Side-chain changes in a minibinder against a Vibrio Imm11 family protein

The target was an Imm11 family protein from Vibrio.

Target sequence: MMDYYLVNIFELLDCWDRDKSTFKQKDPEYFPRVYEYSLDTCVLDQIKESERLVFKMGGTDLSPMVVHEKIKNRLEPLGIGTNYFRVSDYCFGDEFEE

Starting binder sequence: GSSGSLYLINPKGVPPDNPDNYLLIKFKNPDPDDPEIVEFTFISKKEAEELVKKEPKTAKKFGSKAILYKVKLQ

Backbone model:
């Protein structure tokens, strides 16, 4: 018997580095739009690996879906219709390259 | 501990920063230490909210940053 599970509707993890990432913020009352991510290792190192496998990024205006490499490695063989961008290597526009 | 990379994940043709990008996973084993996955898809925020309304009592944690909502497929 196998069950379907919906993942990560409500939980955010703010784990990007404001000093090393490239972002634009129009108004201090709104979340920034991040164009190039650098991860905050201080935040991540305080959370064990099994506690941060799937989440939405916090502290950003669009809250992208993030998966850990353990999850990526299990999803990737199941289909070809999905992109995976390493967060630390992502640049604005990467999703549109052929 | 050793840590793997984190990845932005999105359907082809949809930007990774799409706020309607939610992951629905069919687990054989939902153990965060050794997850076994057989199928996945992306759903909209509206679809995700509707699924949660139907089965709110079946929620359980998948680590501290994910909550799994057990759903039945027809």
């Amino acid at each position: 018997m196998m069950d379907y599970y919906l993942v990560n509707i409500f939980e955010l993890l703010d784990c990007w580095d404001r000093d090393k990432s490239t972002f634009k913020q129009k108004d201090p009352e709104y979340f920034p739009r991040v164009y190039e991510y650098s991860l905050d290792t201080c935040v991540l190192d305080q959370i064990k690996e099994s506690e941060r496998l799937v989440f939405k990024m916090g502290g950003t205006d669009l809250s992208p879906m993030v998966v850990h490499e353990k999850i990526k490695n299990r999803l990737e063989p199941l289909g070809i219709g999905t992109n995976y961008f390493r967060v630390s290597d992502y640049c604005f526009g990467d999703e549109f390259e052929e | 501990g050793s840590s793997g990379s984190l990845y932005l994940i999105n359907p082809k043709g949809v930007p990774p920063d799409n706020p309607d990008n939610y992951l629905l996973i069919k687990f054989k084993n939902p153990d965060p230490d050794d997850p076994e996955i057989v199928e996945f898809t992306f759903i909209s925020k509206k679809e995700a909210e509707e699924l949660v309304k139907k089965e709110p009592k079946t929620a359980k944690k998948f680590g501290s940053k994910a909550i799994l909502y057990k759903v039945k497929l027809q």

All structures and binding effects were predicted from computer models of the interface, not measured.

In the presence of p.Lys26Glu, p.Asp34Glu and p.Ala48Leu, predicted binding appeared unaffected. Strand residue 26 gave up its packing on target Met2 and Tyr4, while helix residue 48 moved from target Leu6 to Asn8. Loop residue Glu34 kept the negative charge and the salt bridge to target Arg74. Backbone hydrogen bonds to target Tyr5 and Val7 disappeared, suggesting some tolerance along this edge. The starting design remained the parent sequence.

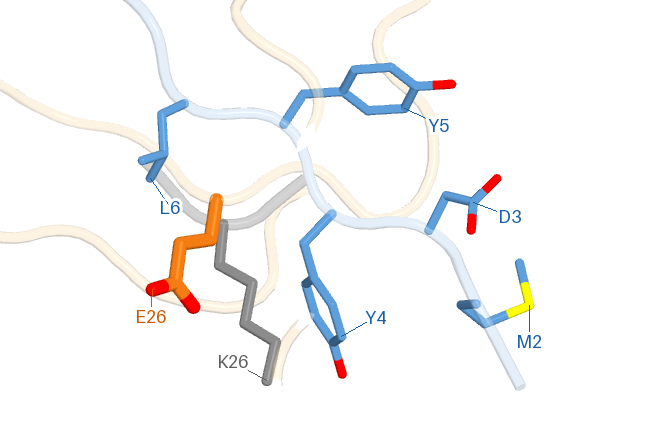
p.Lys26Glu near target Met2, Tyr4 and Tyr5, with the old side chain gray, the new one orange and target residues blue. These views use one predicted model apiece and draw its polar contacts as dashes; a bond that most other predictions lack is treated as absent in the text.

The next variant carried p.Ile9Val, p.Tyr22Pro, p.Leu23Tyr and p.Leu51Val, and the predicted verdict was a severely impaired binder. It could not be placed reliably on the target. In the parent sequence, first-strand Ile9 lay against target Met65, Val67, Thr82 and Tyr84, and second-strand Leu23 against Met65; residues 22 and 51 made little or no contact. Valine might have underfilled the Ile9 site, or proline disrupted the second strand, but the effects could not be separated.

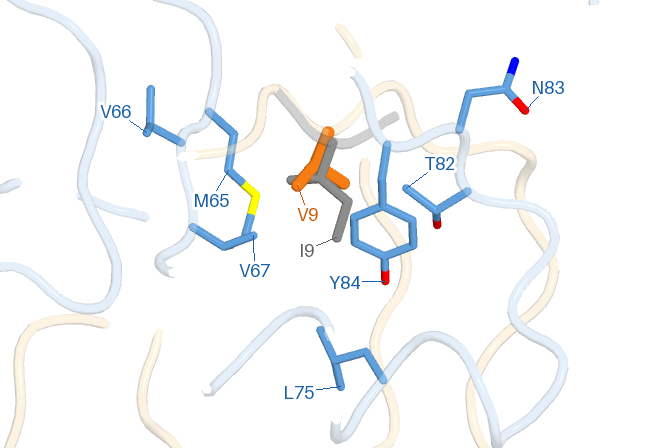
p.Ile9Val among target Met65, Val67, Thr82 and Tyr84.

Edited by p.Tyr22Arg, p.Lys26His and p.Leu68Asn, the binder was expected to bind about as strongly as before. Arg22 gained packing on target Ile9 and Lys56 but brought positive charges together. His26 preserved contact with target Met2 and Tyr4, whereas loop residue Asn68 largely lost leucine's contact with target Tyr5 and Val7. Gains and losses may have balanced, and the parent sequence was kept.

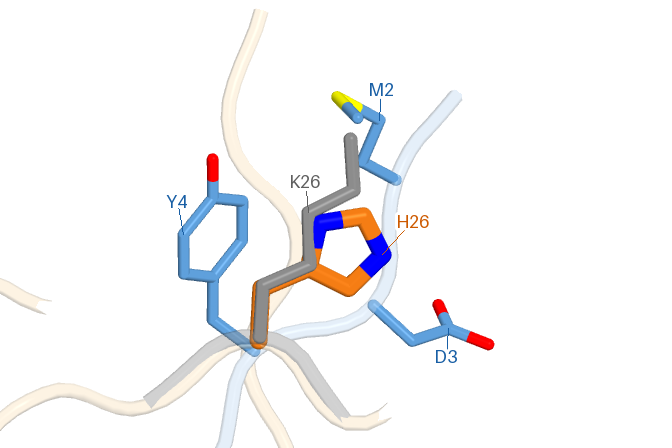
p.Lys26His beside target Met2, Asp3 and Tyr4.

The combination of p.Asp17Gly, p.Phe27Tyr and p.Phe62Trp was predicted to be detrimental. With no side chain, loop residue Gly17 only brushed target Leu62, where aspartate had packed. Tyr27 kept its backbone bond to target Asp3 and its contact with Tyr5. The larger Trp62 still met target Val54 and Ile71 but exchanged Leu53 for Val7. A looser loop or a poorer aromatic fit could have explained the decline.

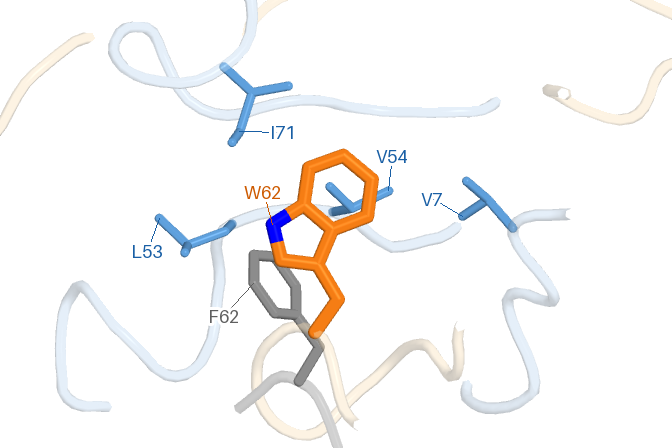
p.Phe62Trp among target Val7, Leu53, Val54 and Ile71.

With p.Asn21Phe, p.Pro32Asp and p.Glu39Lys present, modelled binding appeared unchanged. Phe21 added a hydrophobic contact with target Met65, and loop residue 32 went from marginal contact to none that persisted. Reversing the charge at third-strand position 39 removed a hydrogen bond to target Tyr4. The first variant had also lost that bond without apparent cost, so it seemed dispensable. The parent sequence stayed.

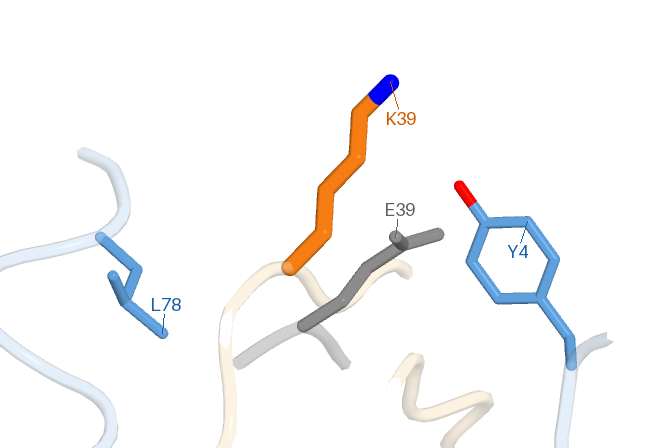
p.Glu39Lys near target Tyr4 and Leu78.

For the variant with p.Ser5Asp, p.Tyr22Leu and p.Leu23Pro, the computed verdict was an impaired binder. Asp5, just before the first strand, replaced a hydrogen bond to target Arg86 with a salt bridge, but also sat near the like-charged target Glu69. Leu22 made no lasting contact. Pro23 still touched target Met65 but, lacking an amide hydrogen, lost the backbone pairing with Val7. Binder Ile9 also slipped off target Thr82. The new salt bridge evidently did not outweigh these costs.

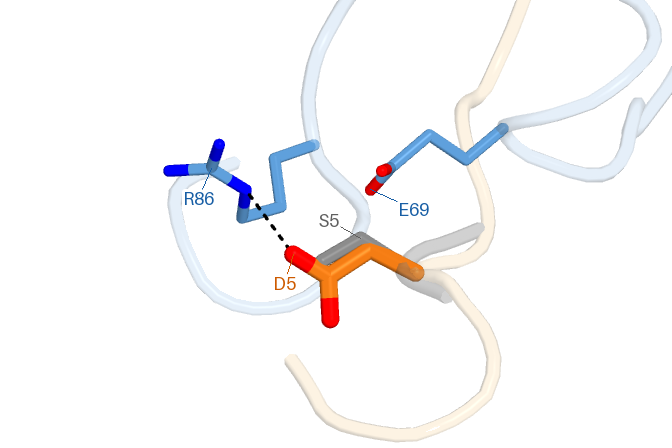
p.Ser5Asp with target Glu69 and Arg86.

Given p.Ile25Tyr, p.Glu39Ile and p.Ile43Leu, the binder was predicted to bind far less strongly. Second-strand Tyr25 kept its contacts with target Tyr5 and Val7 and reached Leu75. Ile39 touched target Tyr4 without hydrogen bonding, and residue 43 still only grazed target Leu6. Elsewhere, binder Ile9 left target Thr82 and binder Lys12 lost its bond to the target Ile80 backbone. The bulky tyrosine may have displaced its neighbours, although the contacts did not explain so large a drop.

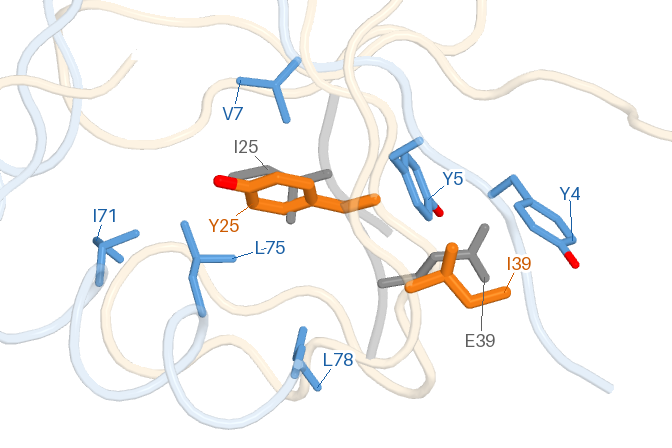
p.Ile25Tyr and p.Glu39Ile near target Tyr4, Tyr5, Val7 and Leu75.

Together, p.Leu6Val, p.Pro30Val, p.Pro32Ile and p.Phe40Asn were predicted to be inconsequential. First-strand Val6 kept its backbone bond to target Val87 and its packing on Leu39, Phe55 and Val66, but fell short of Leu44 and His68. Third-strand Asn40 traded packing on target Leu78 and Thr82 for a hydrogen bond to the Leu75 backbone. Loop residues Val30 and Ile32 settled against target Tyr5 and Leu53, respectively, perhaps compensating. The parent sequence was retained.

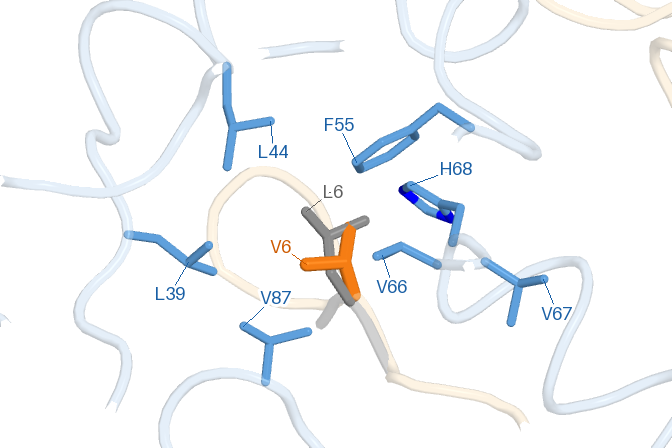
p.Leu6Val among target Leu39, Leu44, Phe55, Val66 and Val87.

In the presence of p.Leu23Asp, p.Phe40Leu, p.Ala48Val and p.Leu51Phe, predicted binding appeared greatly diminished. No dependable binding arrangement emerged. Asp23 put a charge where leucine had met the hydrophobic target Met65, a plausible liability. Leu40 removed the ring that had covered target Leu75, Leu78 and Thr82, although the preceding variant had managed without it. Larger side chains at position 48, near target Leu6, and at the noncontacting position 51 might also have disturbed the binder's helix.

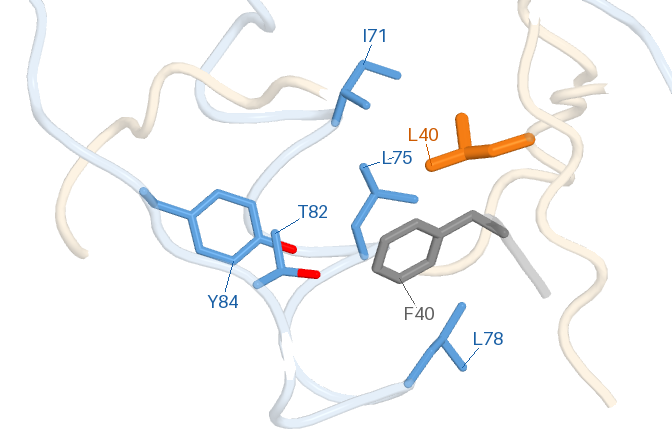
p.Phe40Leu near target Leu75, Leu78 and Thr82, with the variant laid onto the parent sequence's pose.

The entry for p.Ile9Arg, p.Pro11Glu and p.Lys12Met received a predicted verdict of severely impaired. The models gave no convincing complex. Arginine brought a long, charged side chain to the largely hydrophobic site around target Met65, Val67 and Tyr84. Pro11 had made only glancing contact, but Lys12 had hydrogen bonded to the target Ile80 backbone, which methionine's side chain could not reproduce. Both variants altering Ile9 had now fared very poorly, implicating that position without isolating it.

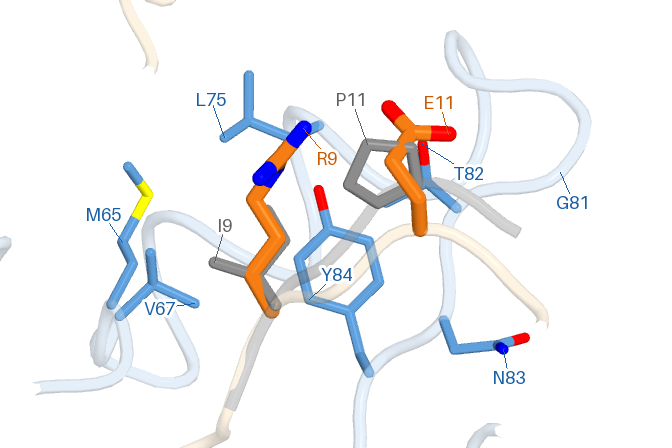
p.Ile9Arg and p.Pro11Glu near target Met65, Val67, Gly81, Thr82 and Tyr84.

After p.Asp34Glu, p.Glu39Asp and p.Ser64Glu, the binder was expected to bind about equally well. Glu34 again preserved the salt bridge to target Arg74, suggesting that either acid suited it. The shorter Asp39 kept the hydrogen bond to target Tyr4 but not the packing. Loop residue Glu64 lost serine's hydrogen bonds to target Glu51 and placed a like charge beside it, with little apparent penalty. The parent sequence stood.

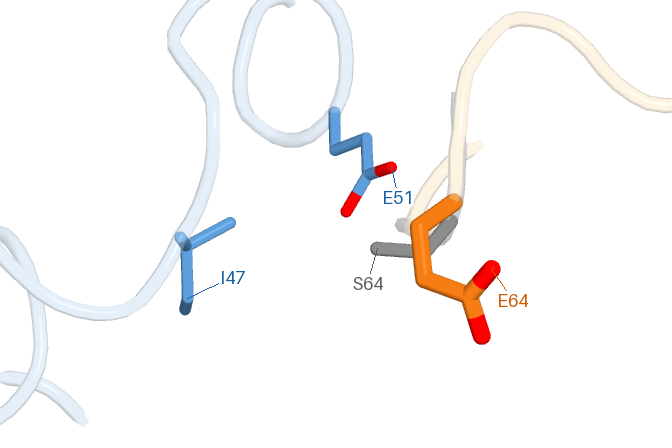
p.Ser64Glu near target Ile47 and Glu51.

The set p.Gly4His, p.Leu8Val, p.Pro16Leu and p.Leu23Val was computed to be detrimental. His4 added contacts with target Thr41, Leu44 and Asp45, and Val23 retained leucine's contacts. However, first-strand Val8 no longer reached target Val87 or Tyr90, and loop residue Leu16 kept target Tyr90 but lost Glu95. Binder Tyr7 lost its hydrogen bond to target Arg86, and binder Ile9 again left target Thr82. Added peripheral contacts seemed a poor exchange for a looser first strand.

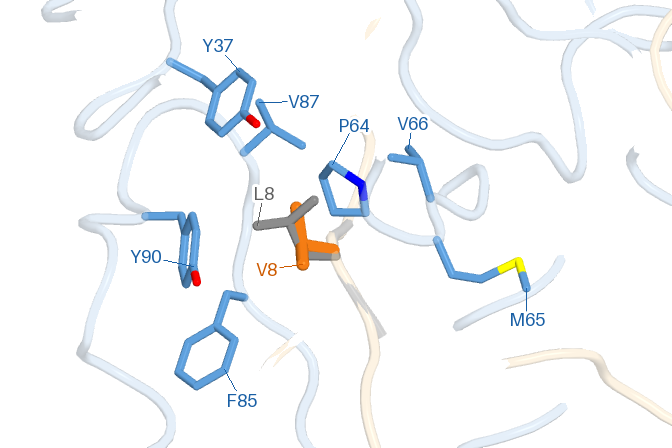
p.Leu8Val among target Pro64, Phe85, Val87 and Tyr90.

With p.Asn10Ser, p.Pro16Val and p.Tyr69Glu present, predicted binding appeared enhanced. Ser10 kept the backbone bond to target Asn83. Val16 retained target Tyr90, added Phe85, and formed a backbone hydrogen bond to Glu95. Loop residue Glu69 lost tyrosine's contacts with target Leu6 and Phe10. A better fit of the small, branched valine against the aromatic patch was a plausible explanation, though it was not tested alone. This variant became the parent sequence.

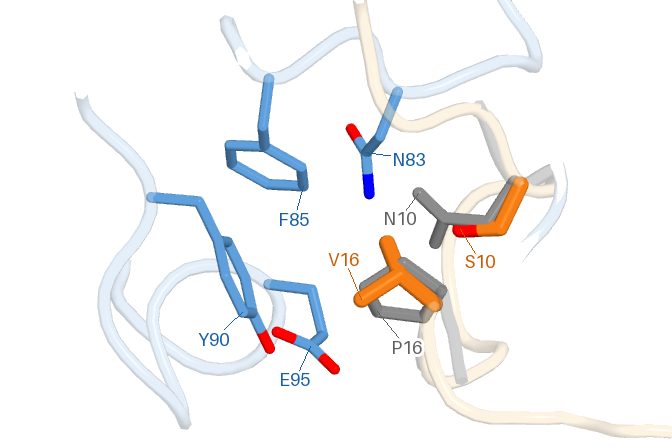
p.Pro16Val and p.Asn10Ser with target Asn83, Phe85, Tyr90 and Glu95.

For p.Pro30Arg, p.Thr58Leu and p.Gly63Lys, the modelled verdict was an impaired binder relative to the new parent sequence. Residue 30 moved from target Tyr4 to Tyr5, and residue 58 lost an already faint contact. Gly63 had made backbone hydrogen bonds with target Arg52, Leu53 and Val54, whereas Lys63 merely brushed target Asn8. Glycine permits close approaches and unusual backbone angles, which this loop may have needed.

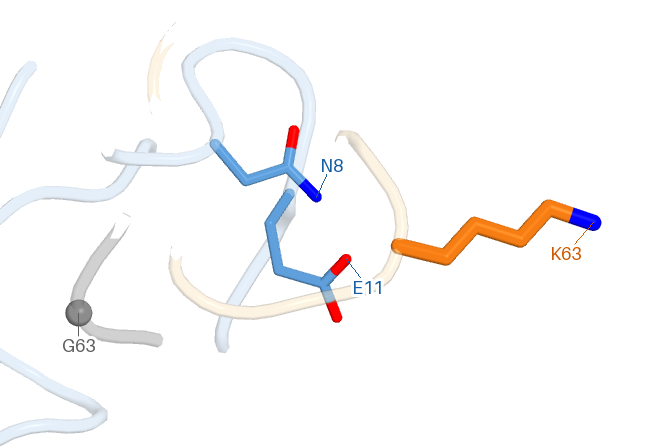
p.Gly63Lys near target Asn8 and Glu11, with the old binder laid onto the new pose.

Edited by p.Lys60Arg, p.Ser64Leu, p.Ala66Met and p.Gln74Pro, the binder was predicted to bind about as strongly as the parent sequence, which was kept. All four positions lay in loops. Leu64 gained packing on target Glu51, while Met66 lost alanine's packing on target Glu11. Residues 60 and 74 went from slight contact to none that lasted. These positions seemed to contribute little.

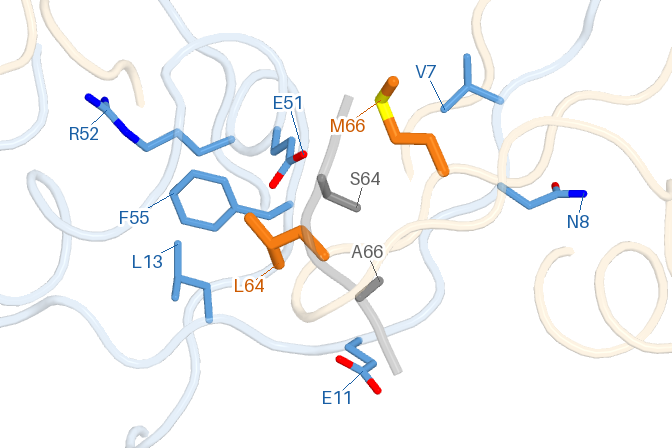
p.Ser64Leu and p.Ala66Met near target Asn8, Glu11 and Glu51.

The changes p.Asn18Asp, p.Pro30Ile, p.Ser64Lys and p.Gln74Asn were predicted to be inconsequential. Asp18 only skimmed target Lys56 and Lys64 only skimmed target Glu11, so neither new charge formed a salt bridge. Asn74 made no stable contact. Ile30 moved from target Tyr4 to Tyr5 as arginine had, suggesting that this shift did not explain the earlier decline. The parent sequence was unchanged.

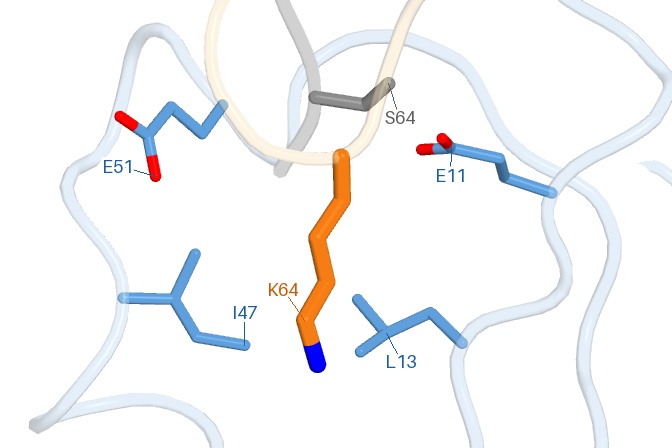
p.Ser64Lys near target Glu11 and Glu51, with the old binder laid onto the new pose.

In the presence of p.Val16Gly, p.Val38Phe, p.Ala48Glu and p.Lys70Ala, computed binding appeared sharply diminished. The binder found no reliable position on the target. Gly16 removed the side chain that had rested on target Phe85 and Tyr90, and Glu48 put a charge where alanine had met target Ile9. Either could have been costly. Residues 38 and 70 had made only light contact, with target Leu78 and Phe10 respectively, but effects on the binder's fold could not be excluded.

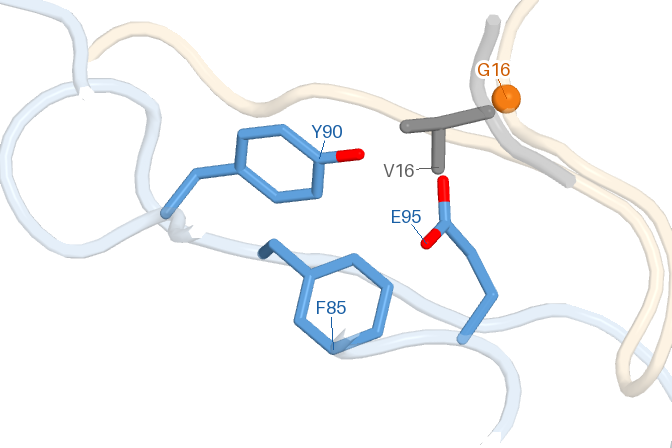
p.Val16Gly beside target Phe85, Tyr90 and Glu95.

For the variant with p.Asp17Asn, p.Glu39Gly, p.Phe40Tyr and p.Ser64Lys, the predicted verdict was an improved binder. Asn17 kept target Leu62 and gained packing and a hydrogen bond with Tyr37, while neighbouring binder Asn18 formed backbone bonds to target Lys56 and Leu62. Tyr40 preserved the ring's contacts with target Leu75, Leu78 and Thr82 and added a hydrogen bond to Thr82. Gly39 gave up little, and Lys64 rested on target Glu51. Since Lys64 had also appeared in a neutral variant, positions 17 and 40 were the likelier contributors. This variant became the parent sequence.

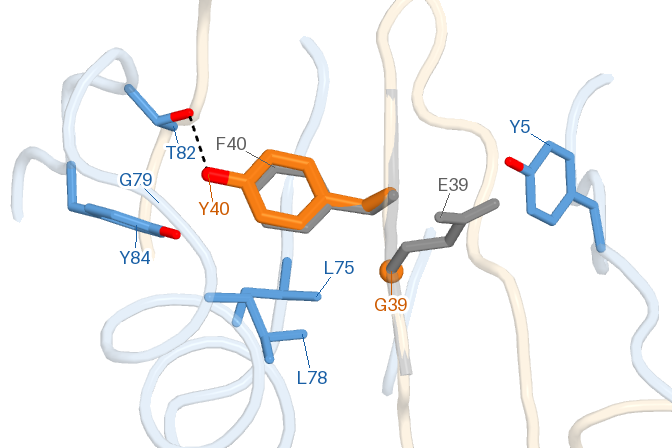
p.Phe40Tyr and p.Glu39Gly near target Leu75, Leu78 and Thr82.

That variant was the best overall, with a confidently modelled interface and better predicted binding than the starting design. It carried p.Asn10Ser, p.Pro16Val, p.Asp17Asn, p.Glu39Gly, p.Phe40Tyr, p.Ser64Lys and p.Tyr69Glu.

Final binder sequence: GSSGSLYLISPKGVPVNNPDNYLLIKFKNPDPDDPEIVGYTFISKKEAEELVKKEPKTAKKFGKKAILEKVKLQ

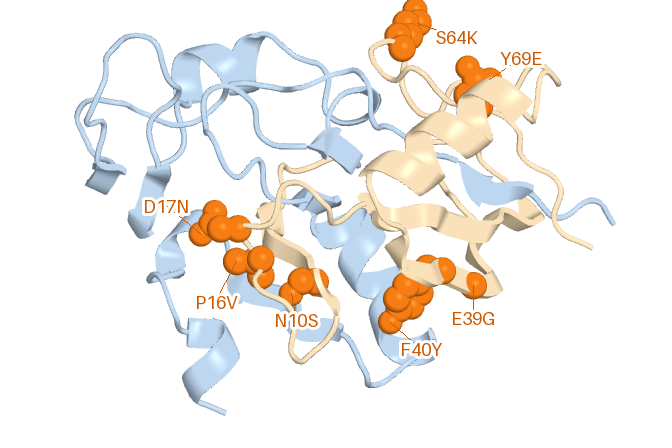
The whole final complex, with the target pale blue, the binder pale orange and side chains that differ from the start as orange spheres.

The predictions favored a binder whose first strand, Leu6 to Ser10, paired its backbone with target Met65, Val67, Asn83, Phe85 and Val87 and supplied hydrophobic side chains, notably Leu8 and Ile9. Around it, they favored a small hydrophobic residue at binder position 16 for target Phe85 and Tyr90, a neutral hydrogen-bonding residue at 17 for target Tyr37, and tyrosine at 40 for target Leu75, Leu78 and Thr82. The best design also kept Lys12 against the target Ile80 backbone, Leu23 against target Met65, an acid at 34 for target Arg74, and Phe62 and Gly63 beside target Leu53 and Val54. Binder positions 26, 32, 39 and 64 tolerated varied chemistry. The predictions argued against charges at hydrophobic contacts, shortening residues 8 or 9, proline in the second strand, extra bulk at 25, and replacing Leu23 or Gly63, although each of these lessons was inferred from changes made in combination.